The chemical problem at this site was how to cover a mixed surface, where aromatic and aliphatic side chains lay among loops with exposed backbone. Burying nonpolar groups is generally favorable, but burying backbone carries a cost unless its hydrogen bonds to water are replaced. The target was a Jiangella protein, the Activator of Hsp90 ATPase homologue 1/2-like C-terminal domain-containing protein, and the binder was a 113-residue nanobody. All structures and binding outcomes here came from computational prediction rather than measurement.

Target sequence: MRAPGTVRRTADGRVEIRFERRFGHPPGATLFFHPTDEQRERFGVAPEPVTGRMIAADPPHLLEYTWGTETLRWELTPDGGGCLLVFRNTIDDPDAGPAVAAGWHAGLEILDAALSGRAVDWDTWQRAAALQKQYEEQS

Starting nanobody: DVQLVESGGGLVQPGGSLRLSCAASESSFSLYIMAWYRQGPGEQRELVAVISGNGMKLYADSVKGRFTISRDNAKNMVYLLMSNLRPEDTAVYYCNRFGGTPWGQGTQVTVSS

Numbering is sequential along each chain and follows no antibody scheme. Each mutant was made from, and compared with, the best design so far.

## Mutant 1: S30G, N54S, G99D

Binder S30 in CDR1 had no steady partner, N54 in CDR2 lay against target D37, and G99 in CDR3 grazed target G28, A29, P59 and P60. Together, the replacements were predicted to be neutral, so the starting design stayed.

The new S54 hydrogen-bonded to the backbone of target H34, and D99 rested against target G28 and P60. These contacts apparently brought no net advantage.

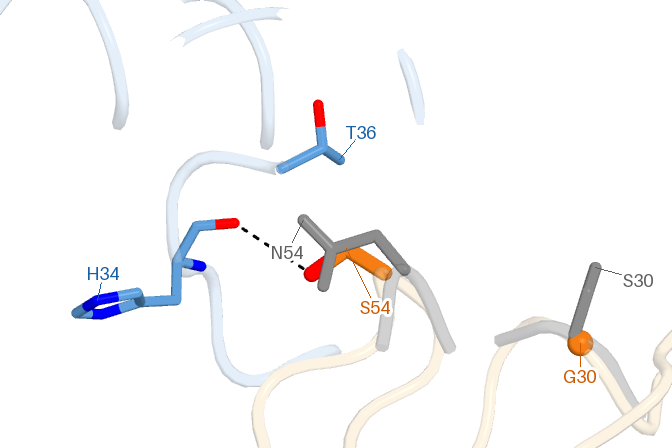
N54S and S30G with target H34 and T36; in close-ups, old side chains are gray, new ones orange and target residues blue. Throughout, dashed lines are the polar contacts of just the one model drawn; a bond that most other predictions lack is treated as absent in the text.

## Mutant 2: S30H, Y59D, F98R

Binder S30 had no lasting contact, and Y59 in CDR2 only brushed target M54, whereas F98 in CDR3 sat among target F32, A57, P59, L62 and L63. Predicted binding was much weaker, and the mutant was dropped.

No reliable binding arrangement emerged. Putting charged arginine into a nonpolar patch was a plausible cause, although the other replacements could have contributed.

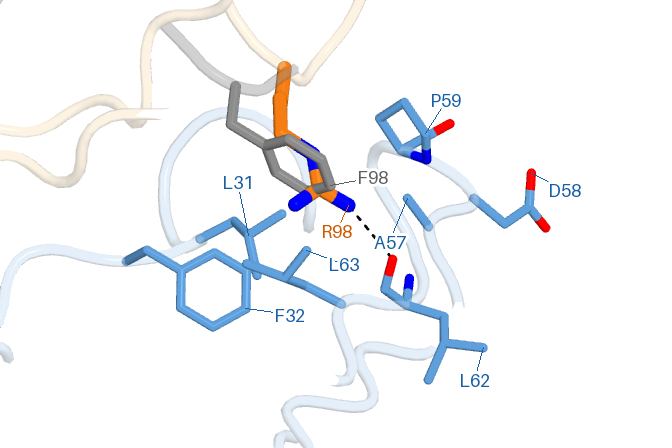
F98R with target F32, A57, P59, L62 and L63.

## Mutant 3: L31R

Binder L31 in CDR1 shared a backbone-to-backbone hydrogen bond with target H34. Arginine here was predicted to be beneficial, giving a new best design so far.

R31 itself lost that bond and only skimmed target T30. Elsewhere, binder I33 gained contact with target F32, L58 reached target W67, and Y59 paired its backbone with target G52. The arginine's own contacts did not explain the gain, which may have come from the surrounding interface settling differently.

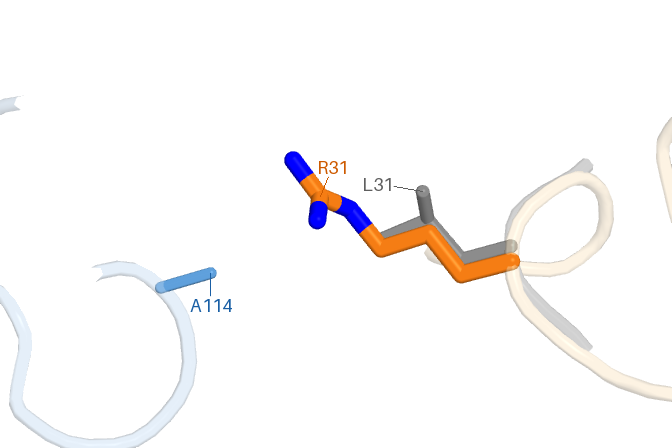
L31R with target A114.

## Mutant 4: Y32S, M56E, F98L

Binder Y32 in CDR1 touched target T30, M56 in CDR2 met target H34, Y65 and W67, and F98 covered target F32, P59, P60, L62 and L63. This combination was predicted to be strongly deleterious and was discarded.

The nanobody could not be placed confidently. Removing two rings while putting a charge beside target aromatics probably cost too much nonpolar packing.

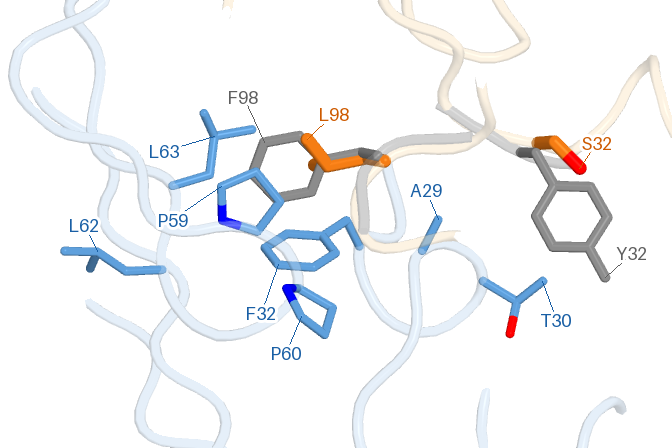
F98L and Y32S with target T30, F32, P59, L62 and L63.

## Mutant 5: R31L, I33F, M56Y

In CDR1, binder R31 grazed target T30 and I33 touched target F32, while M56 in CDR2 lay against target H34, Y65 and W67. Predicted binding became much stronger, and all three replacements were carried forward.

The restored binder L31 and its neighbor Y32 both met target L31. Binder F33 spread across target F32, F33, H34, L63 and Y65. Binder Y56 kept methionine's partners, added target P49 through G52, and hydrogen-bonded to the backbone of target G52 and T66. The larger rings probably filled the interface well enough to outweigh a few lost CDR2 contacts, but this mutant could not divide the credit.

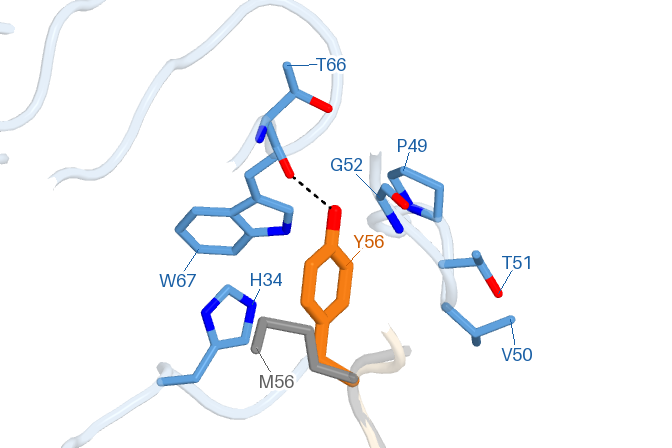
M56Y with target H34, P49, V50, T51, G52, T66 and W67.

## Mutant 6: N54P, K57T, F98Y

Binder N54 now touched target T36 and hydrogen-bonded to the backbone of target H34 and P35. K57 in CDR2 paired its backbone with target V50 and G52, and F98 occupied the patch around target F32 and L63. The set was predicted to be beneficial and became the best design so far.

P54 leaned on target H34 and T36. T57 kept the backbone pairing and added hydrogen bonds with target V50 and T51, while Y98 retained most of its packing and bonded to the backbone of target D58 and L62. The new hydroxyls may have helped by satisfying polar groups, and proline may have stiffened CDR2.

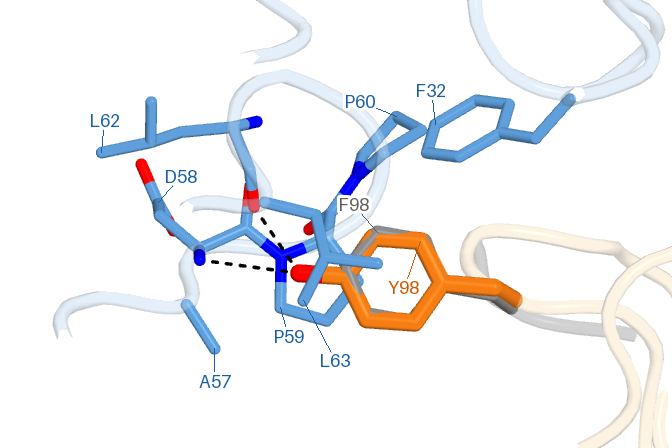
F98Y with target F32, D58, P59, L62 and L63.

## Mutant 7: Y56M

Binder Y56 contacted target H34, P49 through G52, Y65 and W67, with hydrogen bonds to the backbone of target T51, G52 and T66. Returning to methionine left predicted binding about the same, and tyrosine was retained.

M56 touched only target H34 and Y65, while binder L58 and Y59 picked up target R53 and T51, respectively. Despite its many contacts, tyrosine was dispensable in this background. That hinted, without proving it, that I33F had mattered more in mutant 5.

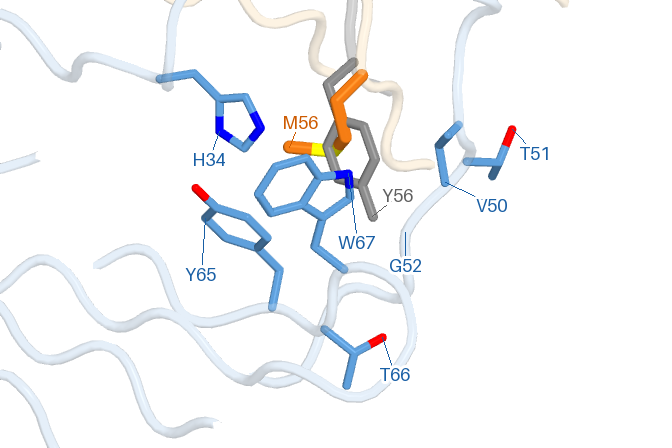
Y56M with target H34, T51, G52, Y65, T66 and W67.

## Mutant 8: Y32R, F33I, S52Y

Binder Y32 rested on target L31, F33 spanned target F32 through H34, L63 and Y65, and S52 in CDR2 touched target H34. The replacements were predicted to be highly deleterious, and none was kept.

There was no trustworthy complex to inspect. Losing the CDR1 rings could have left gaps, and tyrosine may have been too bulky for the serine's place.

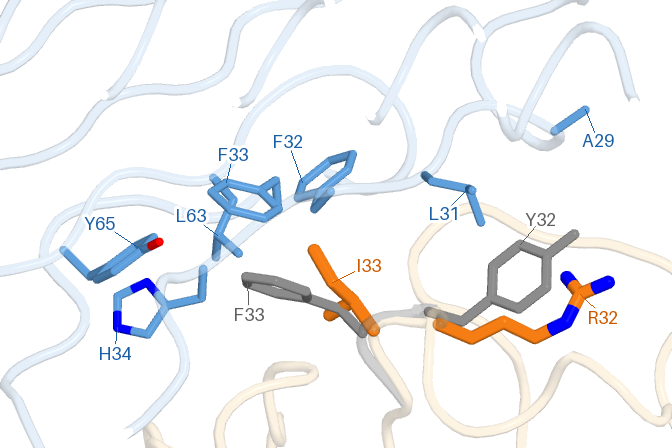
F33I and Y32R with target L31, F32, F33, H34, L63 and Y65.

## Mutant 9: F33I, Y98W, G99D

Binder F33 bridged target F32, L63 and Y65, Y98 combined packing with bonds to the backbone of target D58 and L62, and G99 brushed target G28, P59 and P60. Much weaker predicted binding ruled this mutant out.

The nanobody shifted, leaving I33 against target L31 alone and D99 against target G28. W98 met target A57, P59, P60 and L63 but lacked tyrosine's hydrogen bonds. Shrinking one anchor while enlarging another probably spoiled the fit.

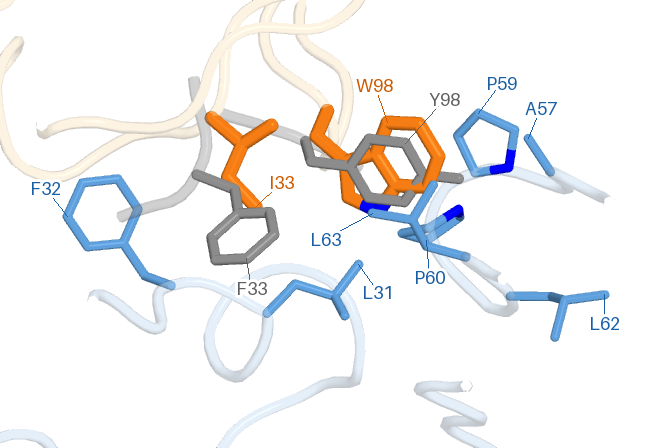
Y98W and F33I with target L31, F32, A57, P59, P60 and L63.

## Mutant 10: T57I, L58I, Y98L

Binder T57 hydrogen-bonded along target V50 through G52, L58 in CDR2 lay on target G52, M54, L63 and Y65, and Y98 covered target F32, P59, L62 and L63. Predicted binding was far weaker, so the best design so far stood.

No dependable placement was found. Losing two hydroxyls and a ring was a likely reason, perhaps compounded by altered branching at binder position 58.

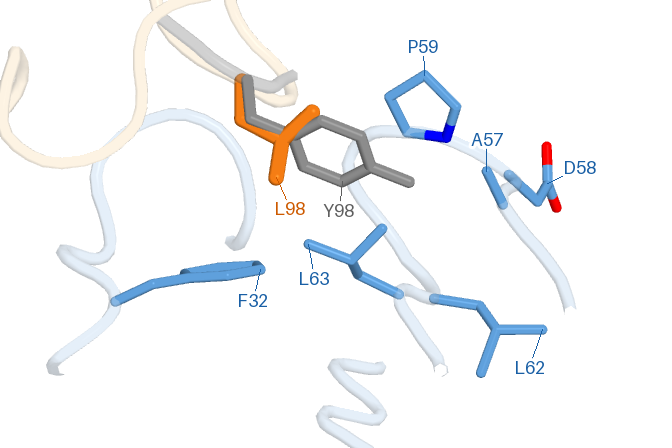
Y98L with target F32, D58, P59, L62 and L63.

## Mutant 11: V50G, Y59Q, G99E

All three binder residues made only glancing contacts: V50 in CDR2 with target M54 and L63, Y59 with target T51 and M54, and G99 with target G28, P59 and P60. Replacing them was predicted to be severely deleterious, and they were left as before.

The modelled complex was unreliable, and the old contacts did not explain so large a loss. These residues may have supported the shape of the nanobody's own loops.

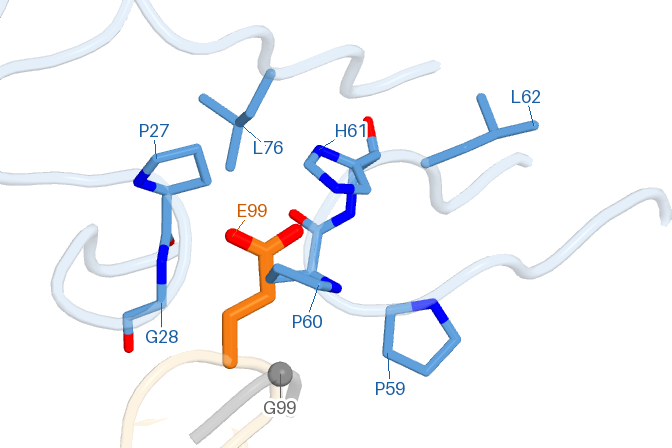
G99E with target P27, G28, P59, P60 and H61.

## Mutant 12: Y98V

Binder Y98 lay against target F32, P59, L62 and L63 and bonded to the backbone of target D58 and L62. Valine alone made predicted binding much weaker and was rejected.

Although no convincing complex formed, the loss could be assigned to a single position. Short, branched valine presumably could neither span the patch nor supply the hydrogen bonds.

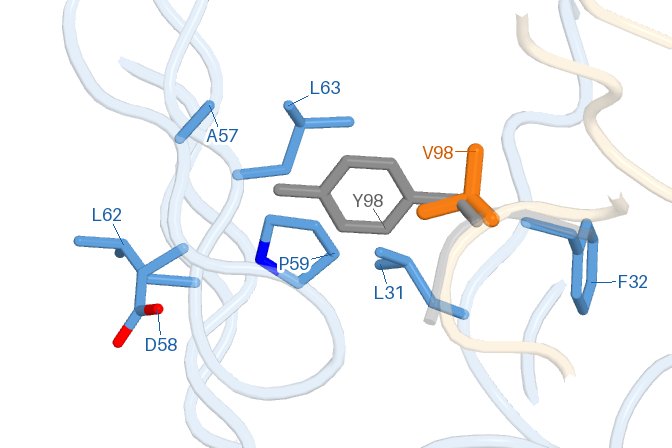
Y98V with target F32, A57, D58, P59, L62 and L63.

## Mutant 13: G55K, L58Y, Y59L

Within CDR2, binder G55 skimmed target V50, L58 pressed against target G52, M54, L63 and Y65, and Y59 grazed target T51 and M54. The trio was predicted to be strongly deleterious and was set aside.

The binding geometry remained uncertain. Tyrosine might have crowded leucine's space, or the loop might have needed glycine's backbone freedom.

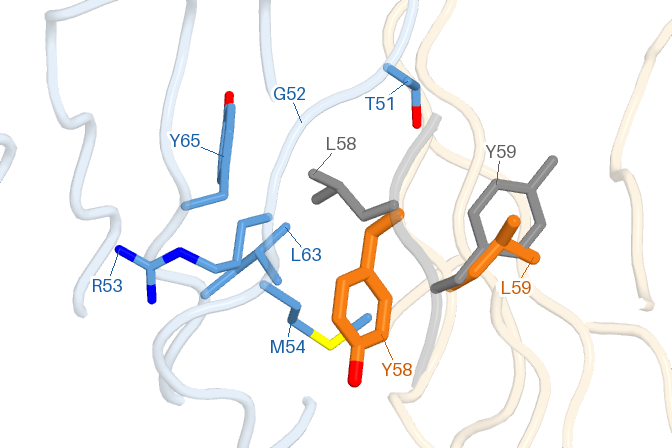
L58Y and Y59L with target T51, G52, R53, M54, L63 and Y65.

## Mutant 14: P54Y, L58F, G100Y

Binder P54 touched target H34 and T36, L58 met target G52, M54, L63 and Y65, and G100 in CDR3 brushed target G28. With these aromatic replacements, predicted binding was far weaker, and none was adopted.

Y54 kept only target H34, F58 lost target L63, and Y100 found no steady partner. Binder T57 and R97 also lost hydrogen bonds to the backbone of target V50 and G28, respectively. The extra bulk apparently disturbed the existing fit.

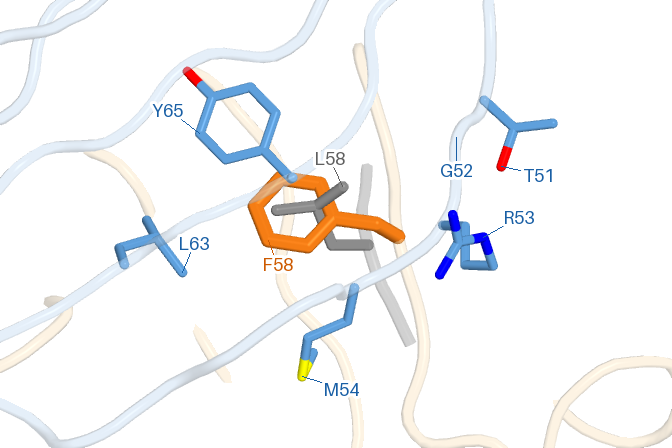
L58F with target G52, M54, L63 and Y65.

## Mutant 15: P54F, L58V, R97Y

Binder P54 rested on target H34 and T36, L58 contacted target G52, M54, L63 and Y65, and R97 in CDR3 hydrogen-bonded to the backbone of target G28. The mutant was predicted to be highly deleterious and was not kept.

F54 retained only target T36, V58 traded target G52 and L63 for R53, and Y97 scarcely reached target G28. Binder Y98 lost its bond to target D58. New backbone pairing between binder Y59 and target G52 and M54 seemingly could not compensate.

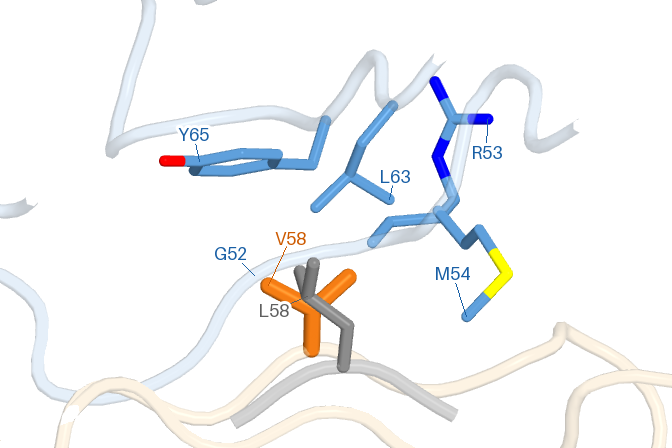
L58V with target G52, R53, M54, L63 and Y65.

## The best design and what the predictions favored

Mutant 6 was the overall best, with much stronger predicted binding than the start and a confidently modelled interface. It carried I33F, N54P, M56Y, K57T and F98Y.

Final nanobody: DVQLVESGGGLVQPGGSLRLSCAASESSFSLYFMAWYRQGPGEQRELVAVISGPGYTLYADSVKGRFTISRDNAKNMVYLLMSNLRPEDTAVYYCNRYGGTPWGQGTQVTVSS

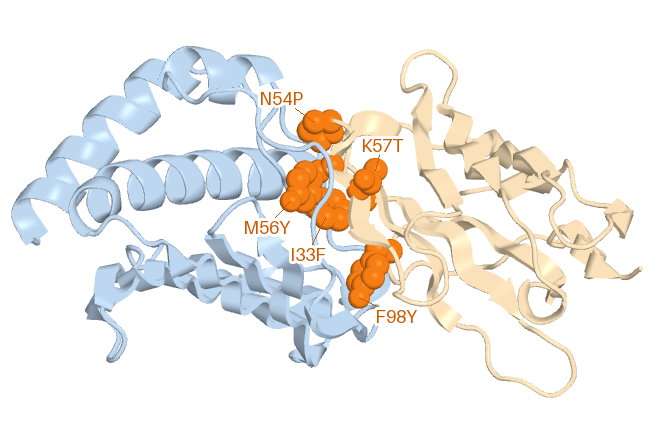
The whole final complex, with the target pale blue, the binder pale orange and side chains that differ from the start as orange spheres.

The predictions most clearly favored a six-membered aromatic ring at binder position 98, over target F32, P59, L62 and L63. Phenylalanine fitted there, and tyrosine also reached target backbone. A second ring, binder F33, appeared to suit the neighboring aromatic cluster, although it was never tested alone.

In CDR2, the favored design had compact S52 and P54 beside target H34, T57 hydrogen-bonding along target V50 through G52, and L58 against target M54, L63 and Y65. Binder position 56 accepted tyrosine or methionine about equally.

The predictions argued directly against valine at binder position 98. Evidence from combined replacements, and therefore less certain, also disfavored arginine, leucine or tryptophan there, glutamate at 56, a smaller residue at 33, rings at 52 or 54, and reshaping L58. Overall, they favored closely fitted nonpolar side chains, with hydroxyls placed where target backbone was exposed.